Mutating a nanobody against UPF0122 protein GX060_08955

The nanobody covered a mostly helical surface of UPF0122 protein GX060_08955, from a Bacillota bacterium: aromatic and aliphatic side chains near the N-terminus, beside a short acidic loop. All structures and binding effects here came from computation, and none was measured.

Target sequence: MEHFIRVYQLFSFYGQLLTEKQRLAVEWYFGHDLSLAEIASELGISRQAVHDLLKRAEQTLTAYEEKLGLAESYARRQEQLAKLDQLLKQLRDDEADPRWQQVFALLAELSK

Starting nanobody: QVQLVETGGGSVQAGDSLTLSCAASERTFNPNFSGWYRQVPGKEREPVAALSRLGRRTNYADSVEGRFTISRDNAKNTMYLRMSSLKPEDTAVYYCAAIHFSAGTPGLDYWGQGTQVTVSS

A model of the two together, with the target as the first chain:
């Protein structure tokens, strides 16, 4: 399950860089839960050809993430924004709270 | 604006069974992945069970495997968590969650408000 979610997350960032057949295979297999046999029937190719297509597509998506890191950057930004939101809510209740330094540190990181 | 709503929580005795339900506010909501999480106060939310879009793949936390079953009724567009042989350590707020991916965007996470499950010894 985690592997399927991971591949489909990378697909959301890099799917436009795949071939059309690769995009359909990834979407159907990892996102829509179709079997190799069902995809093979839809594409008019063998199950082994679908397996090879998916393997190459996954390798391509992984290689783009290794070089560009868009999924990692997005996840880090979302984590930082969630921490900032929590701190701002806490500060609204106490304006003299010493956590102002945490707020400004997070804002500086997000501005990079 | 899809909302997820959990029902079926409550208080039970150790060894009892309980079934949680998760319904989406929109009938056409068909997420790529869905599942259940739980949270004990003061601890991080942890995964319990997960289900792929067609239900062909399921995953369970080691602590609940063999006791809990995730399923979906497509006619009702409702996801379930059947919990059997409940233990006091299963006491938590249970959240249903889903991930829906659209072309050209990162996946969107959807969360319910949570339902309390309390298991007494």
């Amino acid at each position: 399950m985690e592997h399927f979610i991971r591949v489909y997350q990378l697909f959301s960032f890099y799917g436009q860089l795949l071939t059309e057949k690769q995009r359909l295979a990834v979407e159907w297999y990892f996102g829509h839960d179709l079997s190799l046999a069902e995809i093979a029937s839809e594409l008019g190719i063998s199950r082994q050809a679908v397996h090879d297509l998916l393997k190459r597509a996954e390798q391509t998506l992984t290689a783009y993430e290794e070089k560009l890191g868009l999924a990692e950057s997005y996840a880090r930004r979302q984590e930082q924004l969630a921490k900032l939101d929590q701190l701002l809510k806490q500060l609204r209740d106490d304006e003299a709270d010493p956590r102002w330094q945490q707020v400004f540190a997070l804002l500086a990181e997000l501005s990079k | 604006q899809v909302q997820l709503v959990e029902t079926g929580g409550g208080s039970v005795q150790a060894g009892d069974s309980l079934t949680l339900s998760c319904a989406a506010s929109e009938r056409t909501f068909n997420p790529n992945f869905s599942g259940w999480y739980r949270q004990v106060p003061g601890k991080e939310r942890e995964p319990v069970a997960a289900l792929s879009r067609l239900g062909r793949r399921t995953n369970y936390a080691d602590s609940v495997e063999g006791r809990f079953t995730i399923s979906r009724d497509n006619a009702k567009n409702t996801m379930y968590l059947r919990m059997s042989s409940l233990k006091p350590e299963d006491t938590a707020v249970y959240y249903c969650a889903a991930i829906h991916f659209s072309a050209g965007t990162p996946g969107l996470d959807y969360w319910g408000q949570g339902t309390q499950v309390t298991v007494s010894s």

Numbering is sequential along each chain, with no antibody scheme. At the start, binder Phe33 in CDR1 lay against target Met1, Phe4, Ile5 and Tyr8, while CDR2 surrounded target Asp33 with hydrogen bonds. In CDR3, Phe101 covered target Tyr8, Gln9 and Ser12, and Pro106 rested on target Phe13 and Tyr74. Each trial added binder mutations to the reference, the best design up to that point.

Trial 1 applied L54F and F101D, and predicted binding went down. Binder Phe54 reproduced the leucine's contacts with target Asp33. Asp101 hydrogen-bonded to target Tyr8, but gave up the ring's packing and brought a negative charge near target Glu27. That seemed the likelier cost, and the starting design remained the reference.

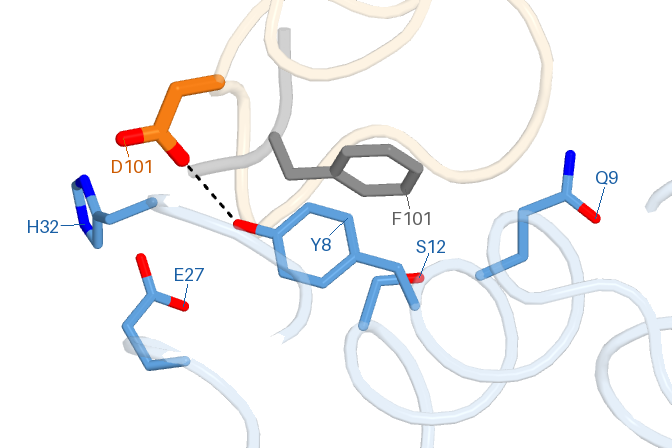
F101D beside target Tyr8, Gln9, Ser12 and Glu27, with the old side chain gray, the new one orange and target residues blue. These views use one predicted model apiece and draw its polar contacts as dashes; the discussion ignores those that don't recur across predictions.

Trial 2 put F33Y, R53Y and L54D in the binder, which greatly weakened predicted binding. The complex could not be modelled reliably, so no new contacts could be read. Possible causes included a hydroxyl added to the hydrophobic contact of binder Phe33, loss of the hydrogen bond from Arg53 to target His32, and an acid placed beside target Asp33.

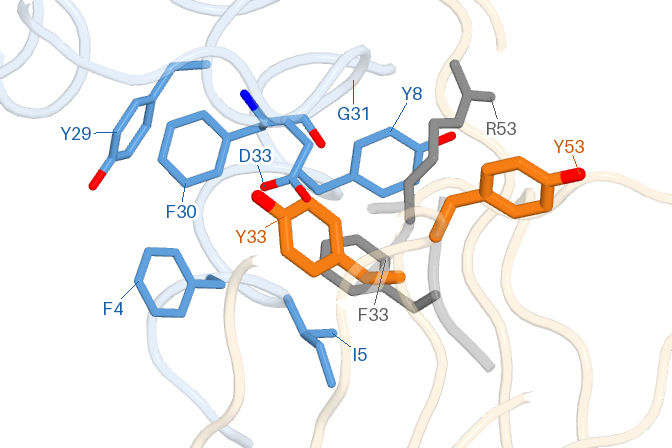
F33Y and R53Y with target Phe4, Ile5, Tyr8 and Asp33.

Trial 3 introduced F101M and A103L, which raised affinity in silico. Binder Met101 still lay against target Tyr8 and Gln9. Ala103 had made no lasting contact, whereas Leu103 reached target Phe11, Gly15 and Gln16, and binder Gly104 gained a backbone hydrogen bond with target Ser12. Covering more of the helix plausibly outweighed the packing lost at target Met1. Both mutations entered the reference.

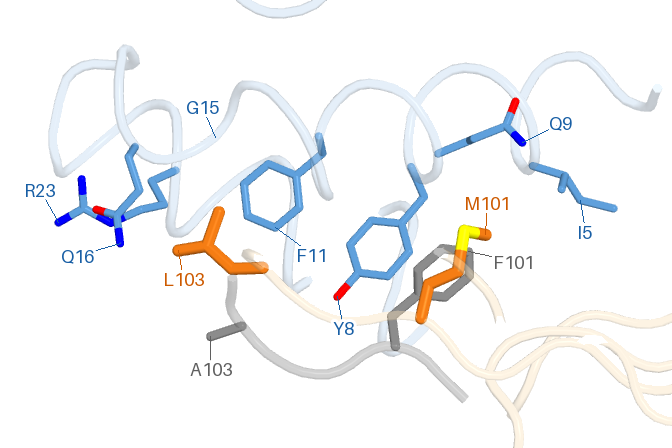
F101M and A103L with target Tyr8, Gln9, Phe11, Gly15 and Gln16.

With R56Y and P106A in trial 4, the modelled binder gripped the target far worse. Binder Tyr56 stayed against target Asp33, but lacked the arginine's hydrogen bond to that residue's backbone and its salt bridge with target Glu38. Ala106 kept target Tyr74 but lost Phe13. Either loss could have mattered, and neither mutation was kept.

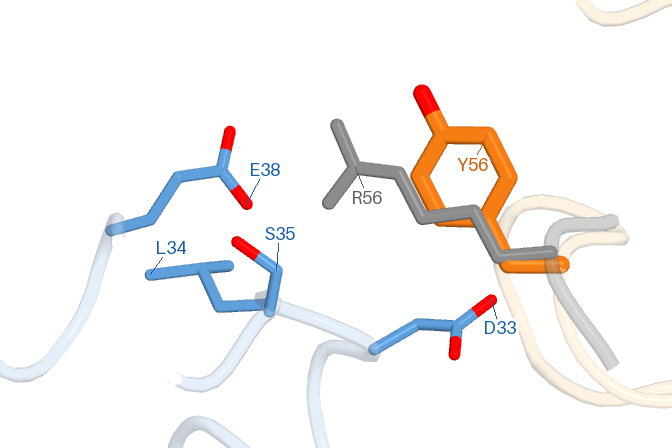
R56Y with target Asp33, Leu34, Ser35 and Glu38.

Trial 5 tested F33V and S102T, and was predicted to fall far behind the reference. Binder Val33 still touched target Phe4 and Ile5 but no longer reached Tyr8. Position 102 only grazed the target with either side chain, so removing the aromatic ring was the more likely cause.

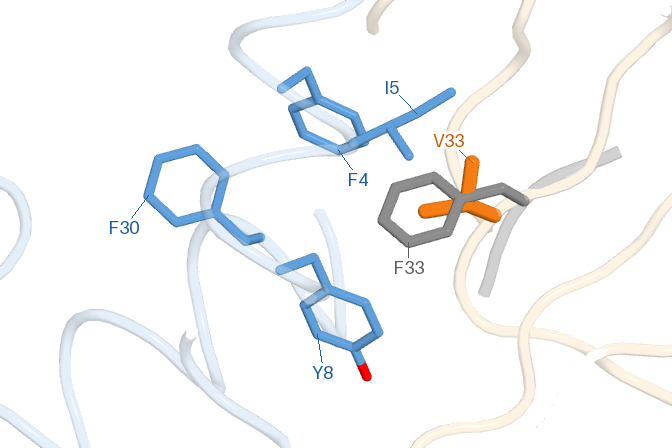
F33V with target Phe4, Ile5, Tyr8 and Phe30.

When trial 6 applied R57N, N59D and M101N, computed binding dropped. Binder Arg57 had hydrogen-bonded to target Tyr29 and formed a salt bridge with Asp33. Asn57 replaced these with a neutral hydrogen bond to Asp33 and packing on Phe4. Binder Asp59 gained contacts at the target's N-terminus, but Asn101 came away from Tyr8 and Gln9. The gains apparently did not cover the losses.

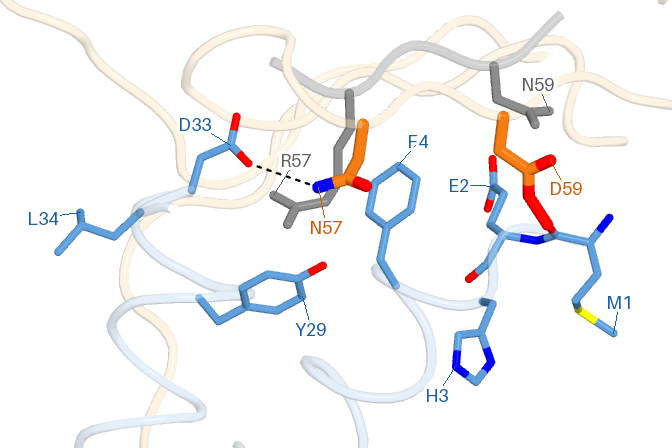
R57N and N59D with target Met1, Glu2, Phe4, Tyr29 and Asp33.

In trial 7, R56L, R57L and G107S sharply weakened predicted binding. No trustworthy binding arrangement emerged. Binder Gly107 had only brushed target Tyr74, while the arginines had paired with target Glu38 and Asp33. Leucine offers neither charge nor side-chain hydrogen bonds, so it was probably a poor partner for that acidic patch.

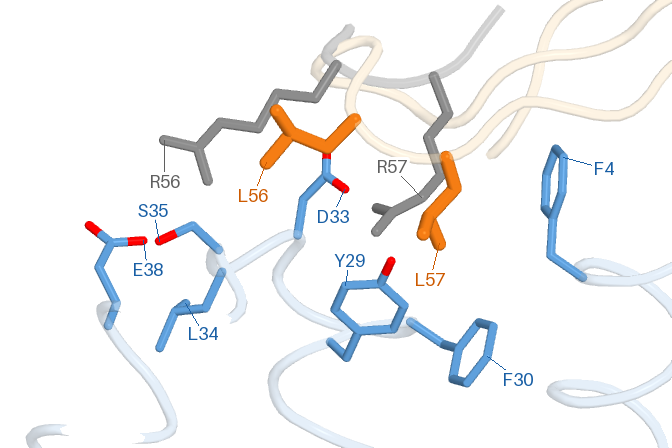
R56L and R57L with target Tyr29, Asp33 and Glu38.

Trial 8 brought L103Q and P106I, and affinity in silico was much lower. Binder Gln103 did not settle on the patch at target Phe11, Gly15 and Gln16 that leucine had covered. Ile106 held target Phe13 but lost Tyr74. CDR3 thus gave up packing in separate places, and the blame could not be divided.

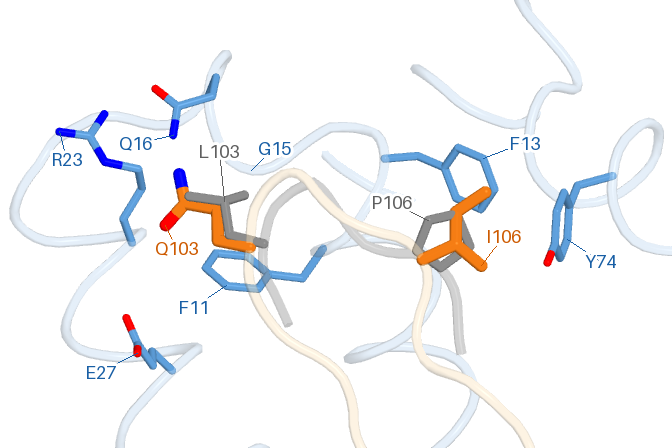
L103Q and P106I with target Phe11, Phe13, Gly15, Gln16 and Tyr74.

With L103E and G104N in trial 9, the predicted grip was worse. Binder Glu103 kept target Phe11 and formed a salt bridge with Arg23, but left Gly15 and Gln16 and sat near the like charge of Glu27. Asn104 hydrogen-bonded to target Gln16 in place of the glycine's backbone bond with Ser12. The new polar contacts seemed a poor trade for the earlier close fit.

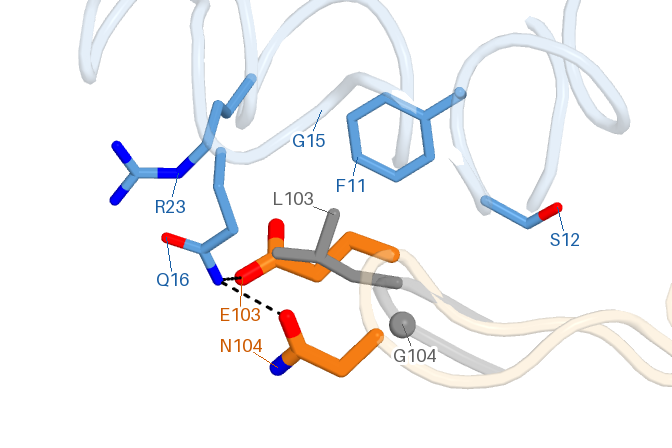
L103E and G104N with target Phe11, Ser12, Gln16 and Arg23.

Trial 10 tested M101F and L103G, which came out behind the reference in the prediction. Binder Phe101 touched target Tyr8 and Gln9 just as methionine had. Gly103 had no side chain to cover target Phe11, and the backbone bond from binder Gly104 to target Ser12 disappeared. This pointed toward position 103, without isolating it.

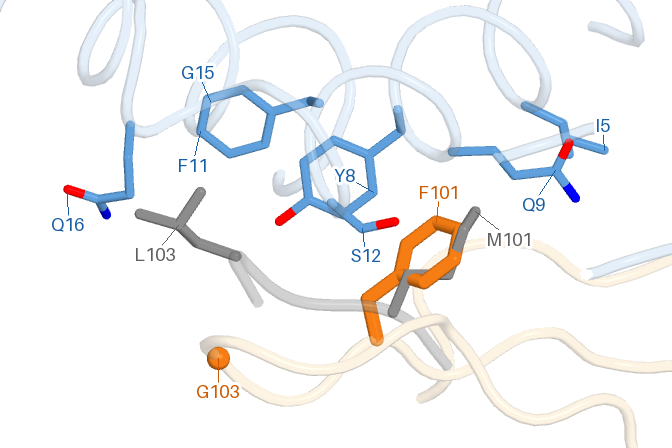
M101F and L103G with target Tyr8, Gln9, Phe11 and Ser12.

Once trial 11 applied H100D, M101F and L103V, expected binding fell. Binder position 100 stayed clear of the target, and Phe101 lay on target Tyr8 and Ser12. Val103 made no stable contact, and the Gly104 backbone bond was again missing. Being hydrophobic was apparently not enough at 103.

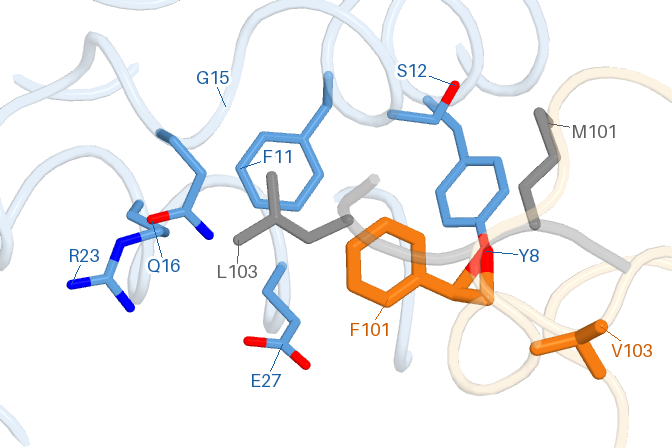
M101F and L103V with target Tyr8, Phe11, Ser12 and Gln16.

In trial 12, L103T and T105N left predicted binding about as it was. Binder Thr103 kept the leucine's contacts with target Phe11, Gly15 and Gln16, and Asn105 skimmed target Ser12 as threonine had. Occupying the patch therefore seemed to matter more than size, although the contacts did not explain why threonine managed it and the similarly shaped valine did not. The reference stayed unchanged.

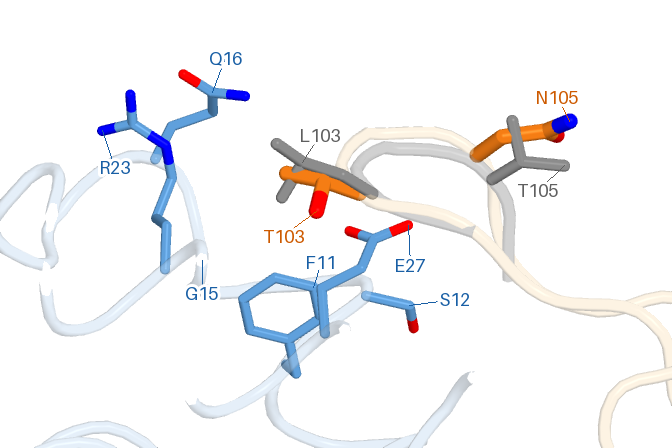
L103T and T105N with target Phe11, Ser12, Gly15 and Gln16.

Trial 13 introduced T28G, R57H and P106V, which lowered affinity in silico. Binder position 28 was off the interface, and Val106 kept the proline's partners, target Phe13 and Tyr74. His57 behaved like the earlier asparagine, touching target Phe4 and hydrogen-bonding to Asp33, without the salt bridge or the Tyr29 contacts. That was the clearest loss, though altered loop shapes could also have contributed.

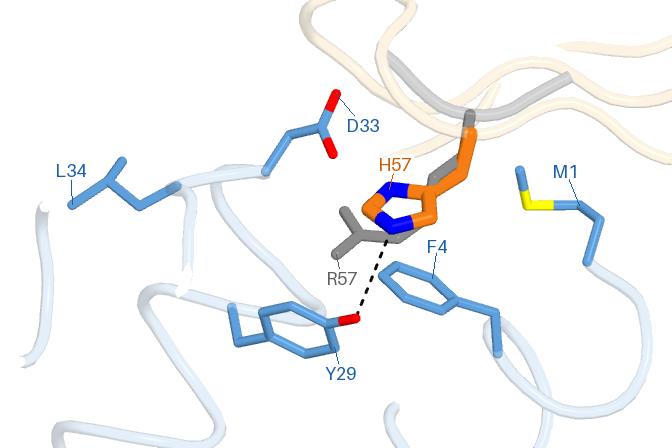
R57H with target Phe4, Tyr29 and Asp33.

With N32Y, F33Y and R53Y in trial 14, the modelled grip was much poorer. Binder Tyr32 added packing and a hydrogen bond to target Glu27, but lost the bond to the Gly31 backbone. Tyr33 bonded to the backbone of target Phe30 and left Ile5 and Tyr8, perhaps drawn away by its hydroxyl. Tyr53 still touched target His32, without the arginine's hydrogen bond. As in trial 2, F33Y and R53Y came together, so their effects could not be separated.

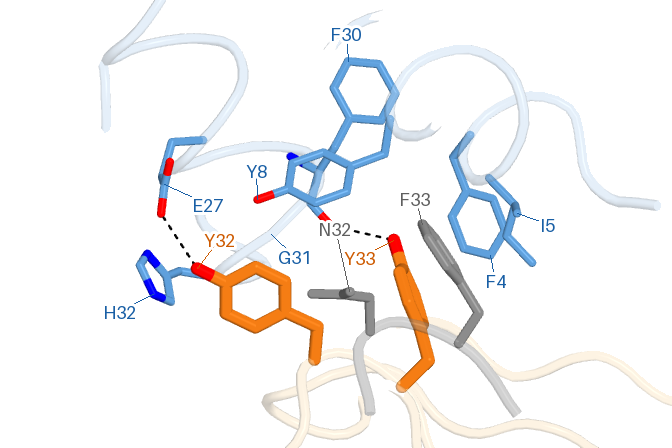
N32Y and F33Y with target Phe4, Tyr8, Glu27, Phe30 and Gly31.

Trial 15 tested S52T and S102G, and was predicted to come out ahead of the reference. Binder Thr52 preserved the serine's hydrogen bond to target Asp33 and added packing on Met1, plausibly through its extra methyl group. Binder Ile99 regained target Ile5. Gly102 remained at the edge of the interface but may have helped CDR3 settle. Both mutations were carried forward.

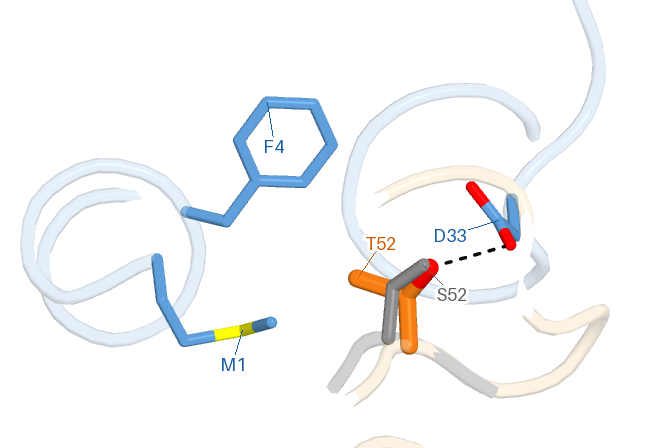
S52T with target Met1, Phe4 and Asp33.

When trial 16 applied N32S and L51V, computed binding went down. Binder Ser32 still touched target Tyr8 but lost the asparagine's hydrogen bond to the Gly31 backbone, probably for lack of reach. Binder Arg53 picked up that backbone, apparently without making up the difference. Val51 lost only a faint contact with target Met1.

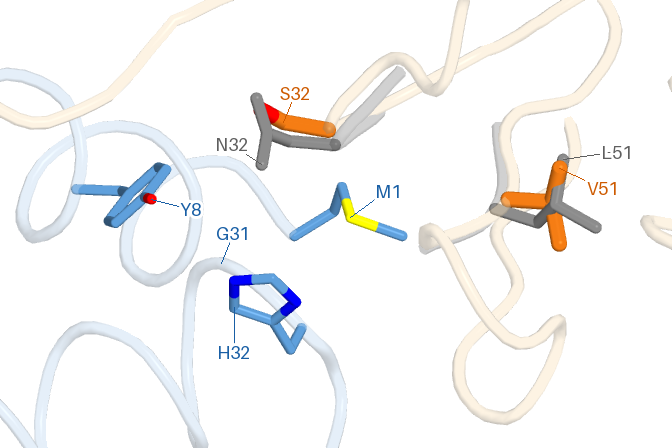
N32S and L51V with target Met1, Tyr8, Gly31 and His32.

In trial 17, S34M, H100V and T105R strengthened predicted binding. Binder positions 34 and 100 had no persistent target contact before or after, and 105 only brushed target Ser12. Binder Ala50 and Thr52 shifted from target Met1 toward Phe4. The contacts did not explain the gain, which may have come from changes within the nanobody. All three mutations were kept.

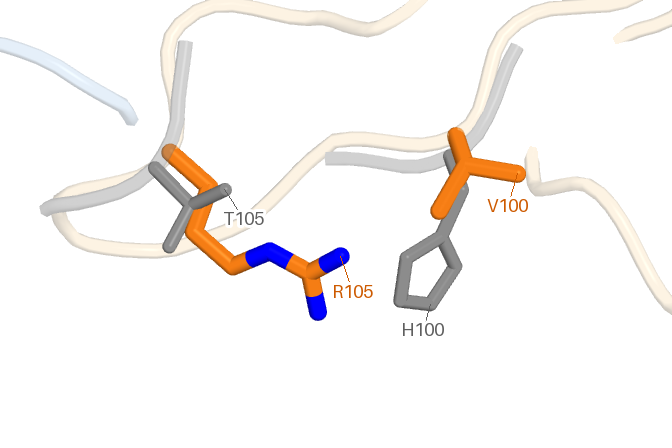
H100V and T105R, with no target residue near enough to be drawn.

That design was the best overall, carrying S34M, S52T, H100V, F101M, S102G, A103L and T105R. It was predicted to bind far better than the start, with a confidently modelled interface.

Final nanobody: QVQLVETGGGSVQAGDSLTLSCAASERTFNPNFMGWYRQVPGKEREPVAALTRLGRRTNYADSVEGRFTISRDNAKNTMYLRMSSLKPEDTAVYYCAAIVMGLGRPGLDYWGQGTQVTVSS

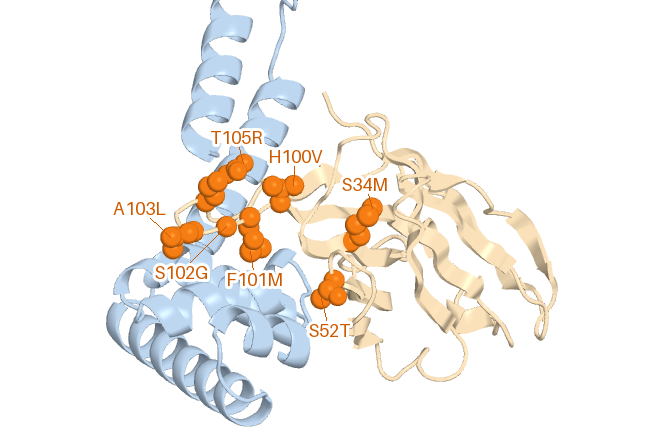
The whole final complex, with the target pale blue, the binder pale orange and side chains that differ from the start as orange spheres.

Since mutations always came in groups, the preferences at single positions were inferences. On the target's helical face, the predictions favored binder Phe33 against Phe4, Ile5 and Tyr8, and a nonpolar side chain such as methionine at 101 against Tyr8 and Gln9. They favored leucine, or about equally threonine, at 103 over target Phe11, Gly15 and Gln16, with Gly104 bonding to the Ser12 backbone and Pro106 spanning Phe13 and Tyr74.

Around the acidic loop, the predictions favored hydrogen bonds and positive charge: binder Thr52 and the CDR2 backbone on target Asp33, Arg56 on Glu38, Arg57 on Tyr29, Arg53 on His32 and Asn32 on the Gly31 backbone. They disfavored designs that replaced those arginines, put tyrosine or valine at binder position 33, left the patch at target Phe11 uncovered, or brought an acid close to target Glu27.